Minibinder mutants against a Pseudomonas iron ABC transporter substrate-binding protein

The target is the iron ABC transporter substrate-binding protein from Pseudomonas.

Target sequence: MKYCWIALALLLGACARTPSPEQQAEQQLWEQQLITHIQLFKFYPANAQAQGLEGQVNIEFVIDAHGNLLRQRVISHSGSELFVAAVQASLPAASPMPAPPASVLEDGEVEVRAPFVFCLTPSCAG

Starting minibinder sequence: PPHHMKYPPSRRARLIIIIEQIIEILREAEILRRQGRISEEDRIEIIIFLIIILINHIERENQGYREIQQ

A model of the two together, with the target as the first chain:
């Protein structure tokens, strides 16, 4: 009787350490919704566009269970520091974002890393 | 207290968060302008965009409040 509990707990413990296929699909869908959403608020700085500048900004940000932006940090950039300022402004504009699924939350928050790509030609965007 | 973790942020708390981010962006933009890395025109464009963001946030919060008040 008592060792049945131990065997069951070991099996559940192994499953609980990795996200289920359903949770992985849910997380991927949310990530795609999030990326699509934040791209709507990207703006191209006028002087960068006029100078033909292209680049990328990698940014880390934290949102709560309701999709509210809590904080942000630029990881890296290329092209121009003006793109950094543009991305930093675009994130508050995108708030509230698509609400994250419960499976990605830690203490009601989730940390996201996202690229913002600044391209003036179709070949740059890919 | 544990009850704080159970409740969503208030309207005032959401406003404070966005204002704090706007202030930080403005401070960084001014530093870049002083260093000659962006122009005054570039800084003004960022300011205008941030003002629009703040107005839209306030309008969204007011729209939700009016719907509750009915």
């Amino acid at each position: 009787m008592k060792y049945c509990w131990i065997a069951l707990a070991l099996l559940l413990g192994a499953c609980a350490r990795t996200p289920s296929p359903e949770q992985q699909a849910e997380q991927q869908l949310w990530e795609q919704q999030l990326i699509t959403h934040i791209q709507l608020f990207k703006f191209y700085p006028a002087n960068a566009q006029a100078q033909g500048l292209e680049g990328q900004v990698n940014i880390e940000f934290v949102i709560d269970a309701h999709g509210n932006l809590l904080r942000q940090r630029v990881i890296s950039h290329s092209g121009s520091e003006l793109f950094v300022a543009a991305v930093q402004a675009s994130l508050p504009a995108a708030s509230p974002m698509p609400a994250p699924p419960a499976s990605v939350l830690e203490d009601g928050e989730v940390e996201v890393r996202a690229p913002f790509v600044f391209c003036l030609t179709p070949s740059c965007a890919g | 207290p544990p009850h704080h973790m159970k409740y969503p942020p208030s309207r005032r708390a959401r406003l404070i968060i966005i204002i704090e981010q706007i202030i930080e962006i403005l401070r960084e933009a001014e530093i870049l302008r002083r260093q000659g890395r962006i122009s005054e025109e570039d800084r003004i464009e960022i300011i205008i965009f941030l003002i629009i963001i703040l107005i839209n946030h306030i309008e969204r919060e007011n729209q939700g409040y009016r719907e509750i008040q009915q």

Every structure and every effect on binding described here is predicted by computation, and none is measured.

The first mutant has leucine in place of Ile18, in binder helix 1, and alanine in place of Phe49, in helix 2. Computed binding goes down relative to the start. Ile18 rests on target Pro92 and Phe49 lies against target Phe43, Ala89 and Ala93, whereas the mutant has no reliable placement. Removing the ring plausibly leaves a hydrophobic patch uncovered, though the effects of the two mutations cannot be separated. Neither is kept.

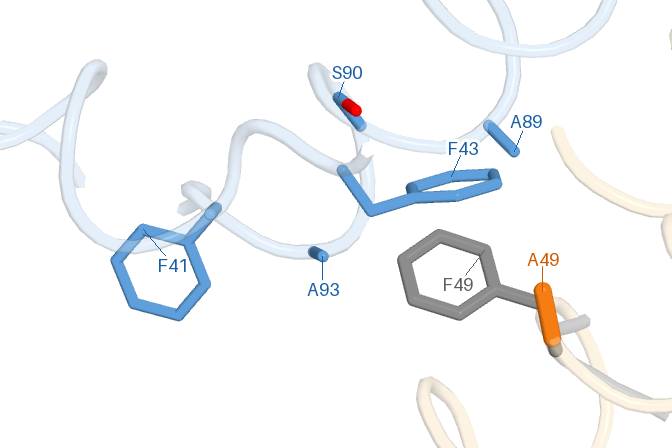
Alanine in place of binder Phe49, with the old side chain gray, the new one orange, and target Phe41, Phe43, Ala89, Ser90 and Ala93 blue. Each close-up shows one of several predicted models, with close polar atoms joined by dashes; the text follows the consensus of the predictions, so the two can differ.

With phenylalanine in place of Ile17 in helix 1 and valine in place of Ile46 in helix 2, computed binding goes down. In the starting design these isoleucines meet target Leu70 and Ala85, respectively. How the mutant sits is uncertain. The larger ring may crowd one contact, or the shorter valine may loosen the other, and the start remains the best design so far.

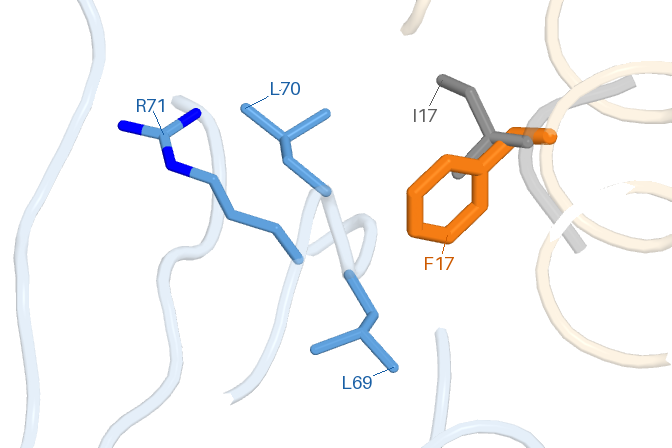
Phenylalanine in place of binder Ile17, overlaid on the earlier pose near target Leu69, Leu70 and Arg71.

Leucine in place of Pro9, in the loop before binder helix 1, sends computed binding up. The proline only grazes target Asp64 and Asn68, and the leucine makes similarly faint contact with target Asp64 and Leu70. These contacts do little to explain the gain, though releasing proline's backbone constraint may let the loop settle more comfortably. Leu9 is carried forward.

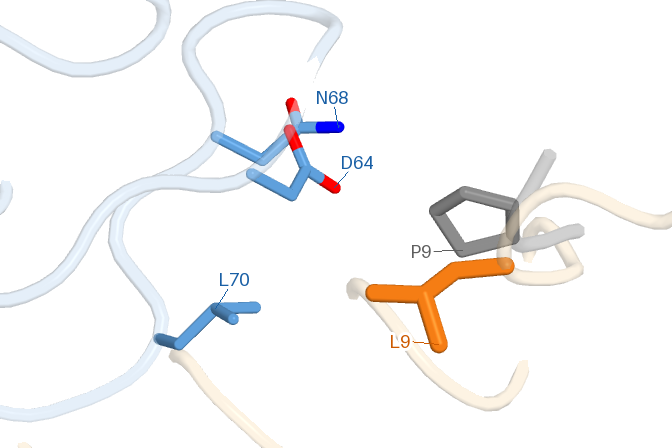
Leucine in place of binder Pro9, beside target Asp64, Asn68 and Leu70.

The next mutant adds two loop mutations, serine in place of Met5 and phenylalanine in place of Arg37, and computed binding goes up. Neither residue at position 5 has a lasting contact with the target. Arg37 forms a salt bridge with target Glu81, while Phe37 stays against that residue without pairing with its charge. Elsewhere, binder Gln21 gains a hydrogen bond to the backbone of target Leu69, Ile25 reaches target Pro92, and Ile46 reaches target Phe43. This suggests that both helices seat more closely, though neither mutation can take the credit alone. Both join Leu9 in the best design so far.

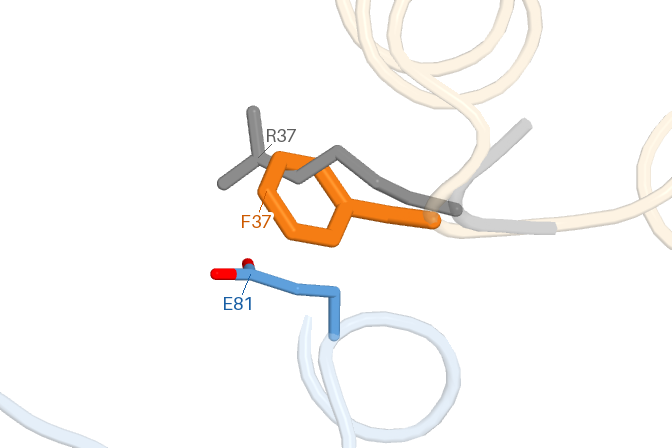
Phenylalanine in place of binder Arg37, beside target Glu81.

Aspartate in place of Glu45, in helix 2, takes computed binding down sharply. The glutamate lies along target Pro45 and hydrogen-bonds to the backbone of target Ala46, while the mutant yields no dependable complex. Aspartate keeps the charge but is one methylene shorter, so its carboxylate probably cannot reach the same backbone group. Glu45 stays.

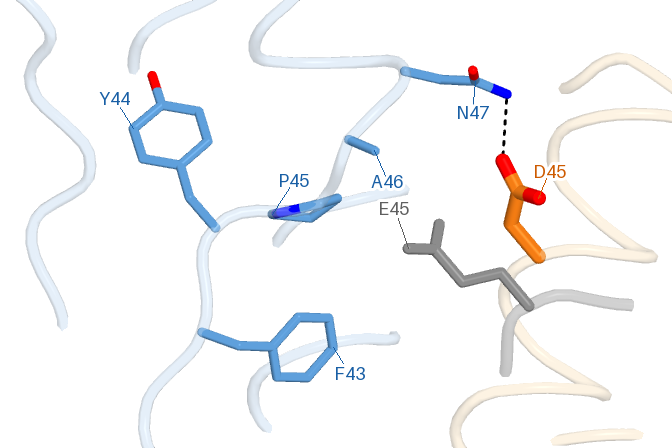
Aspartate in place of binder Glu45, with target Phe43, Tyr44, Pro45, Ala46 and Asn47.

With tyrosine in place of Lys6, in the binder's N-terminal loop, computed binding goes far down. In the best design so far, the lysine touches target Asp107 and forms a salt bridge with it. The mutant's position is unresolved, so the drop cannot be pinned on losing that bridge; a bulky, uncharged ring may simply suit this loop poorly. The mutation is dropped.

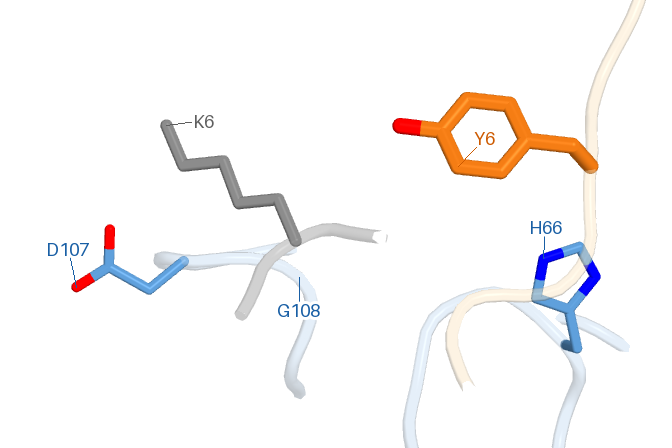
Tyrosine in place of binder Lys6, overlaid on the earlier pose near target His66, Asp107 and Gly108.

Methionine in place of Ile25, in helix 1, brings computed binding down by a wide margin. Ile25 fits against Gln88 and Pro92 on a target helix, and no trustworthy arrangement emerges with methionine. Both side chains are hydrophobic, so shape is the likely issue: a long, flexible chain may be a poor substitute for compact, branched isoleucine. Ile25 is retained.

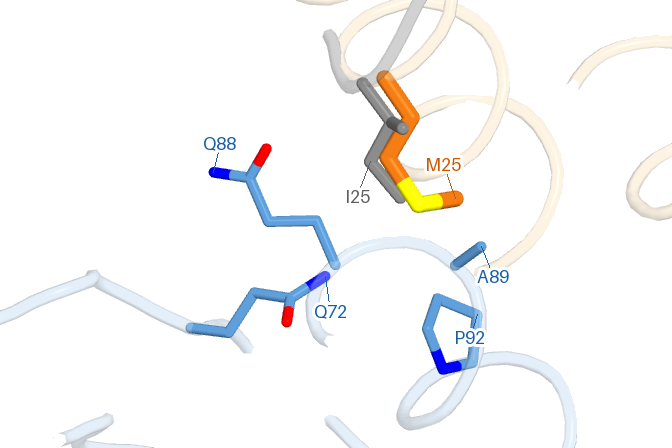
Methionine in place of binder Ile25, with target Gln72, Gln88, Ala89 and Pro92.

One turn along the same binder helix, a mutant carries isoleucine in place of Glu28. Computed binding goes down steeply. Glu28 hydrogen-bonds to target Gln88, and the mutant cannot be placed with confidence. A hydrocarbon side chain offers the glutamine's amide no partner, which may account for the loss. The design keeps Glu28.

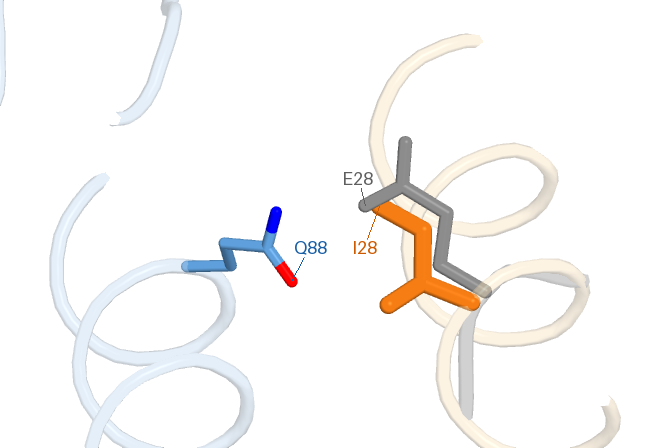
Isoleucine in place of binder Glu28, overlaid on the earlier pose beside target Gln88.

Valine in place of Ile46 now comes alone, and computed binding goes down a long way from the best design so far. From helix 2, the isoleucine spans target Phe43 and Ala85; the valine mutant has no well-defined fit. Valine keeps the branching but lacks one carbon, suggesting that the full reach of isoleucine matters here. The mutation is set aside.

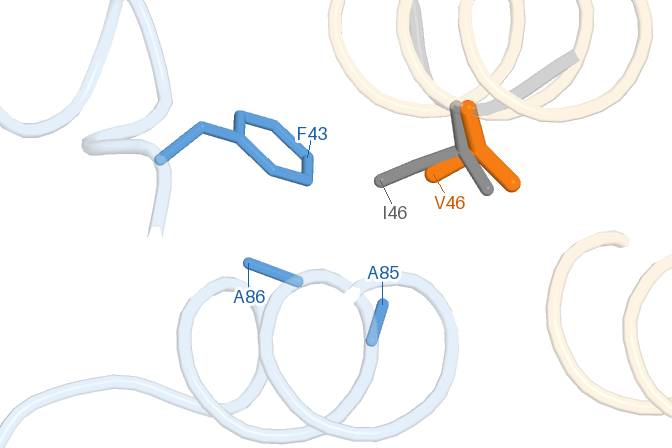
Valine in place of binder Ile46, overlaid on the earlier pose near target Phe43, Ala85 and Ala86.

Glutamine in place of Phe49, also in helix 2, drives computed binding sharply down. The ring covers target Phe43, Ala89, Ser90 and Ala93, and without it the predicted complex is unreliable. The small side chains on this target helix leave room for a broad nonpolar group, which a flexible, polar amide probably cannot replace. Phe49 remains.

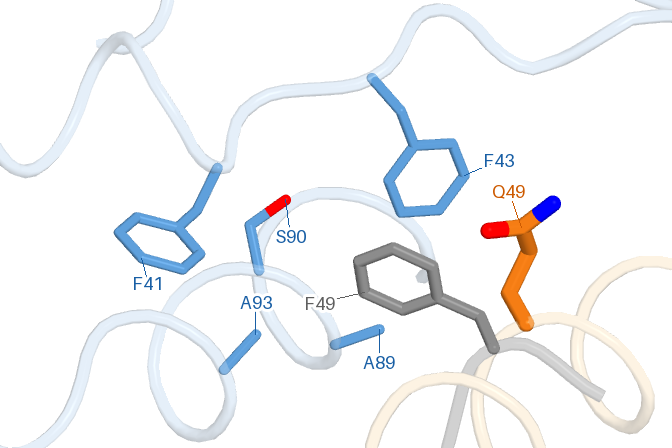
Glutamine in place of binder Phe49, with target Phe41, Phe43, Ala89, Ser90 and Ala93.

For the mutant with leucine in place of Glu45, computed binding goes far down. No convincing placement shows whether leucine preserves the contact with target Pro45, but its side chain cannot hydrogen-bond to the backbone of target Ala46. Together with the aspartate result, this suggests that the position needs both a hydrogen-bond acceptor and the length to deliver it. Glu45 again stays.

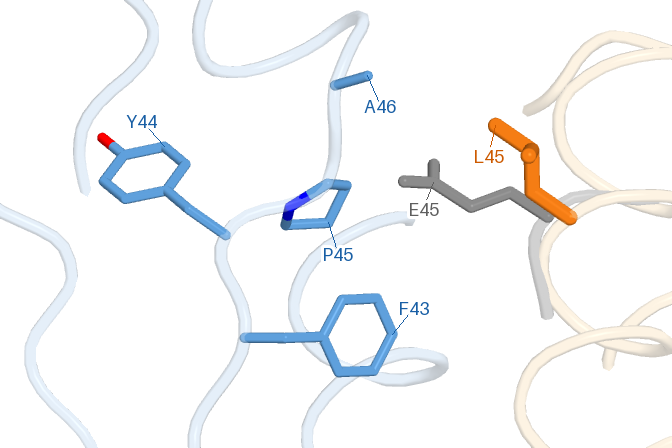
Leucine in place of binder Glu45, overlaid on the earlier pose near target Phe43, Tyr44, Pro45 and Ala46.

Putting lysine in place of Pro8, in the N-terminal loop, sends computed binding steeply down. Pro8 only brushes target His66, and the mutant's contacts are uncertain. So light a touch does not explain so large a loss. This proline, unlike its former neighbor at position 9, may hold the loop in a useful shape, and it is kept.

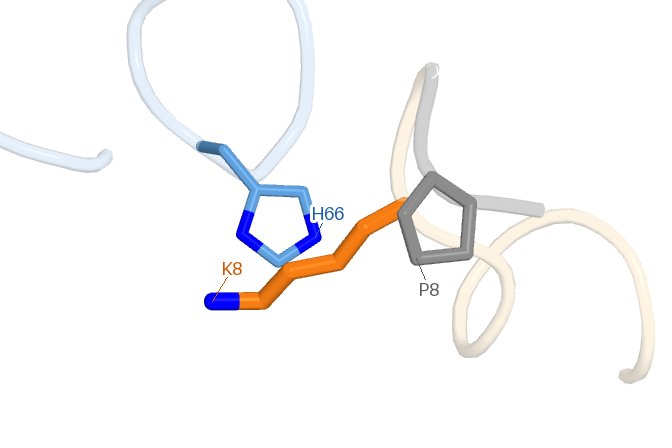
Lysine in place of binder Pro8, overlaid on the earlier pose beside target His66.

Arginine in place of Lys6 leaves computed binding about level. The lysine's salt bridge to target Asp107 disappears, and arginine finds no consistent partner on the target. The bridge therefore seems dispensable, and the earlier tyrosine result may reflect the ring's shape or the loss of a positive, water-loving side chain. With no clear gain, Lys6 stays.

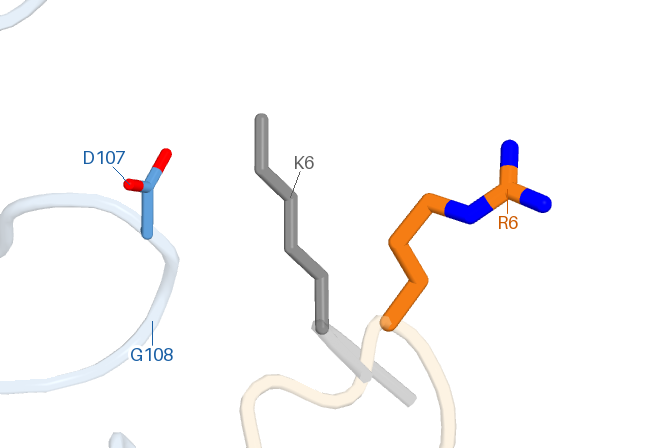
Arginine in place of binder Lys6, with target Asp107 and Gly108.

With leucine in place of Gln21, in helix 1, computed binding goes down heavily. Gln21 leans on target Leu69 and hydrogen-bonds to the backbone of target Leu69 and Leu70, whereas the mutant lacks a credible bound arrangement. Although those target residues are hydrophobic, their backbone appears to need a polar partner, which leucine cannot supply. Gln21 is retained.

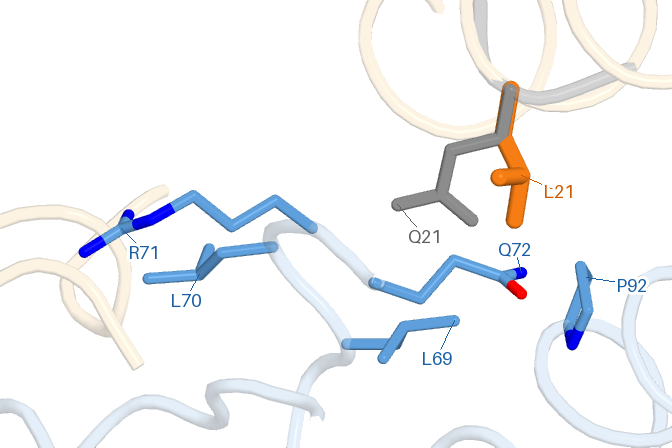
Leucine in place of binder Gln21, overlaid on the earlier pose near target Leu69, Leu70, Arg71, Gln72 and Pro92.

Valine in place of Ile53, in helix 2, sends computed binding up by a wide margin. Both side chains sit against target Pro92 and Ala93, and elsewhere binder Arg60 loses its contact with target Pro96. The contacts alone do not explain the gain. One possibility is that space against this target helix is tight, and the smaller valine covers the same patch with less crowding. Val53 enters the best design so far.

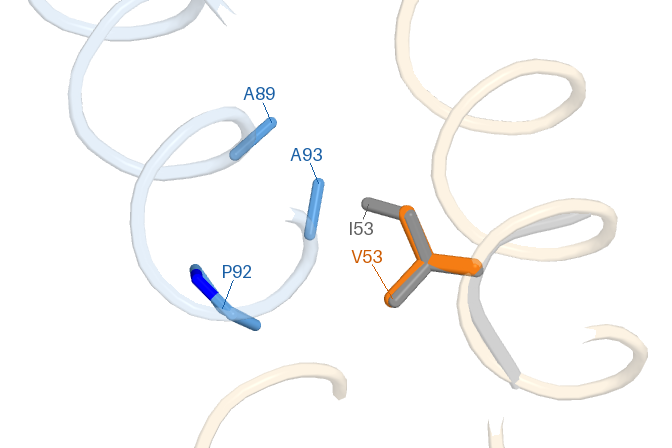
Valine in place of binder Ile53, with target Ala89, Pro92 and Ala93.

A double mutant in helix 2 has phenylalanine in place of Leu50 and tryptophan in place of Arg60. Its computed binding goes far down. Leu50 touches target Ala89 and Arg60 hydrogen-bonds to the backbone of target Ser95, but the mutant's placement is doubtful. Crowding by either ring or loss of the hydrogen bond could be responsible. Neither mutation is carried forward.

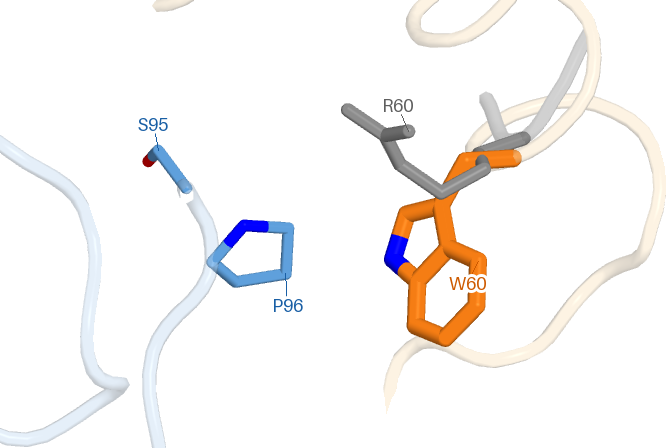
Tryptophan in place of binder Arg60, overlaid on the earlier pose near target Ser95 and Pro96.

Combining leucine in place of Gln21 with glutamine in place of Phe49 takes computed binding down sharply. The mutant gives up the amide that bonds to the backbone of target Leu69 and Leu70, along with the ring that covers target Phe43, Ala89, Ser90 and Ala93, and it forms no reliable predicted complex. Each mutation is already unfavorable alone, and Val53 does not rescue the pair. Both are discarded.

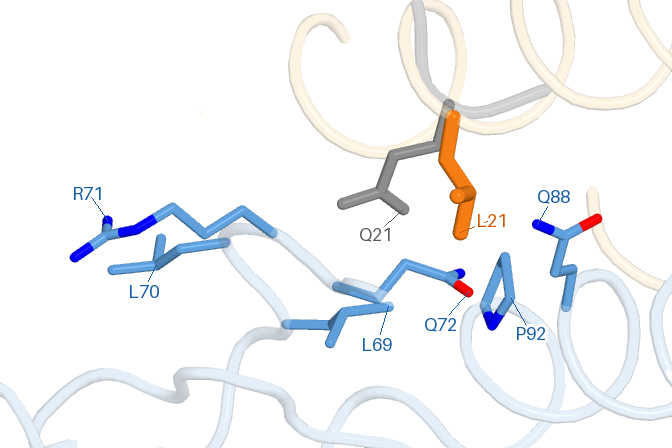
Leucine in place of binder Gln21, overlaid on the earlier pose near target Leu69, Leu70, Arg71, Gln72, Gln88 and Pro92.

The best design overall carries Ser5, Leu9, Phe37 and Val53. Its computed binding is far above that of the start, and its interface is predicted with confidence.

Final minibinder sequence: PPHHSKYPLSRRARLIIIIEQIIEILREAEILRRQGFISEEDRIEIIIFLIIVLINHIERENQGYREIQQ

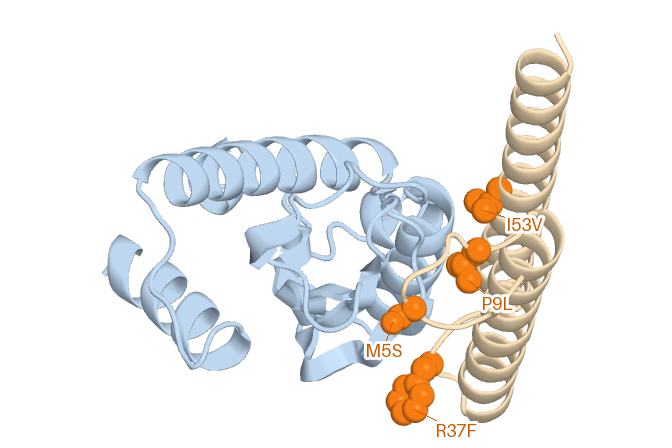
The whole final complex, with the target pale blue, the binder pale orange and the side chains that differ from the start as orange spheres.

Against this target, the predictions favor closely sized hydrophobic side chains over target Phe43 and the helical face from Ala85 to Ala93. On the binder, that means an aromatic ring at position 49, isoleucines at 25 and 46, and the smaller valine at 53. Size preferences are local: trimming isoleucine to valine sends computed binding far up at 53 and far down at 46. Binder Ile17, Ile18 and Leu50 add nonpolar contacts and Arg60 a backbone hydrogen bond, though their individual weights are untested.

Around this patch, the predictions favor polar side chains that reach specific partners: binder Gln21 for the backbone of target Leu69 and Leu70, binder Glu45 for the backbone of target Ala46, and binder Glu28 for target Gln88. In the binder's loops they favor proline at 8, leucine at 9, lysine or arginine at 6, and Ser5 with Phe37 as a pair, while the salt bridges to target Glu81 and Asp107 appear optional. They argue against hydrophobic replacements at binder positions 21, 28 and 45, shorter side chains at 45 and 46, methionine at 25, tyrosine at 6, lysine at 8, and removal of the ring at 49.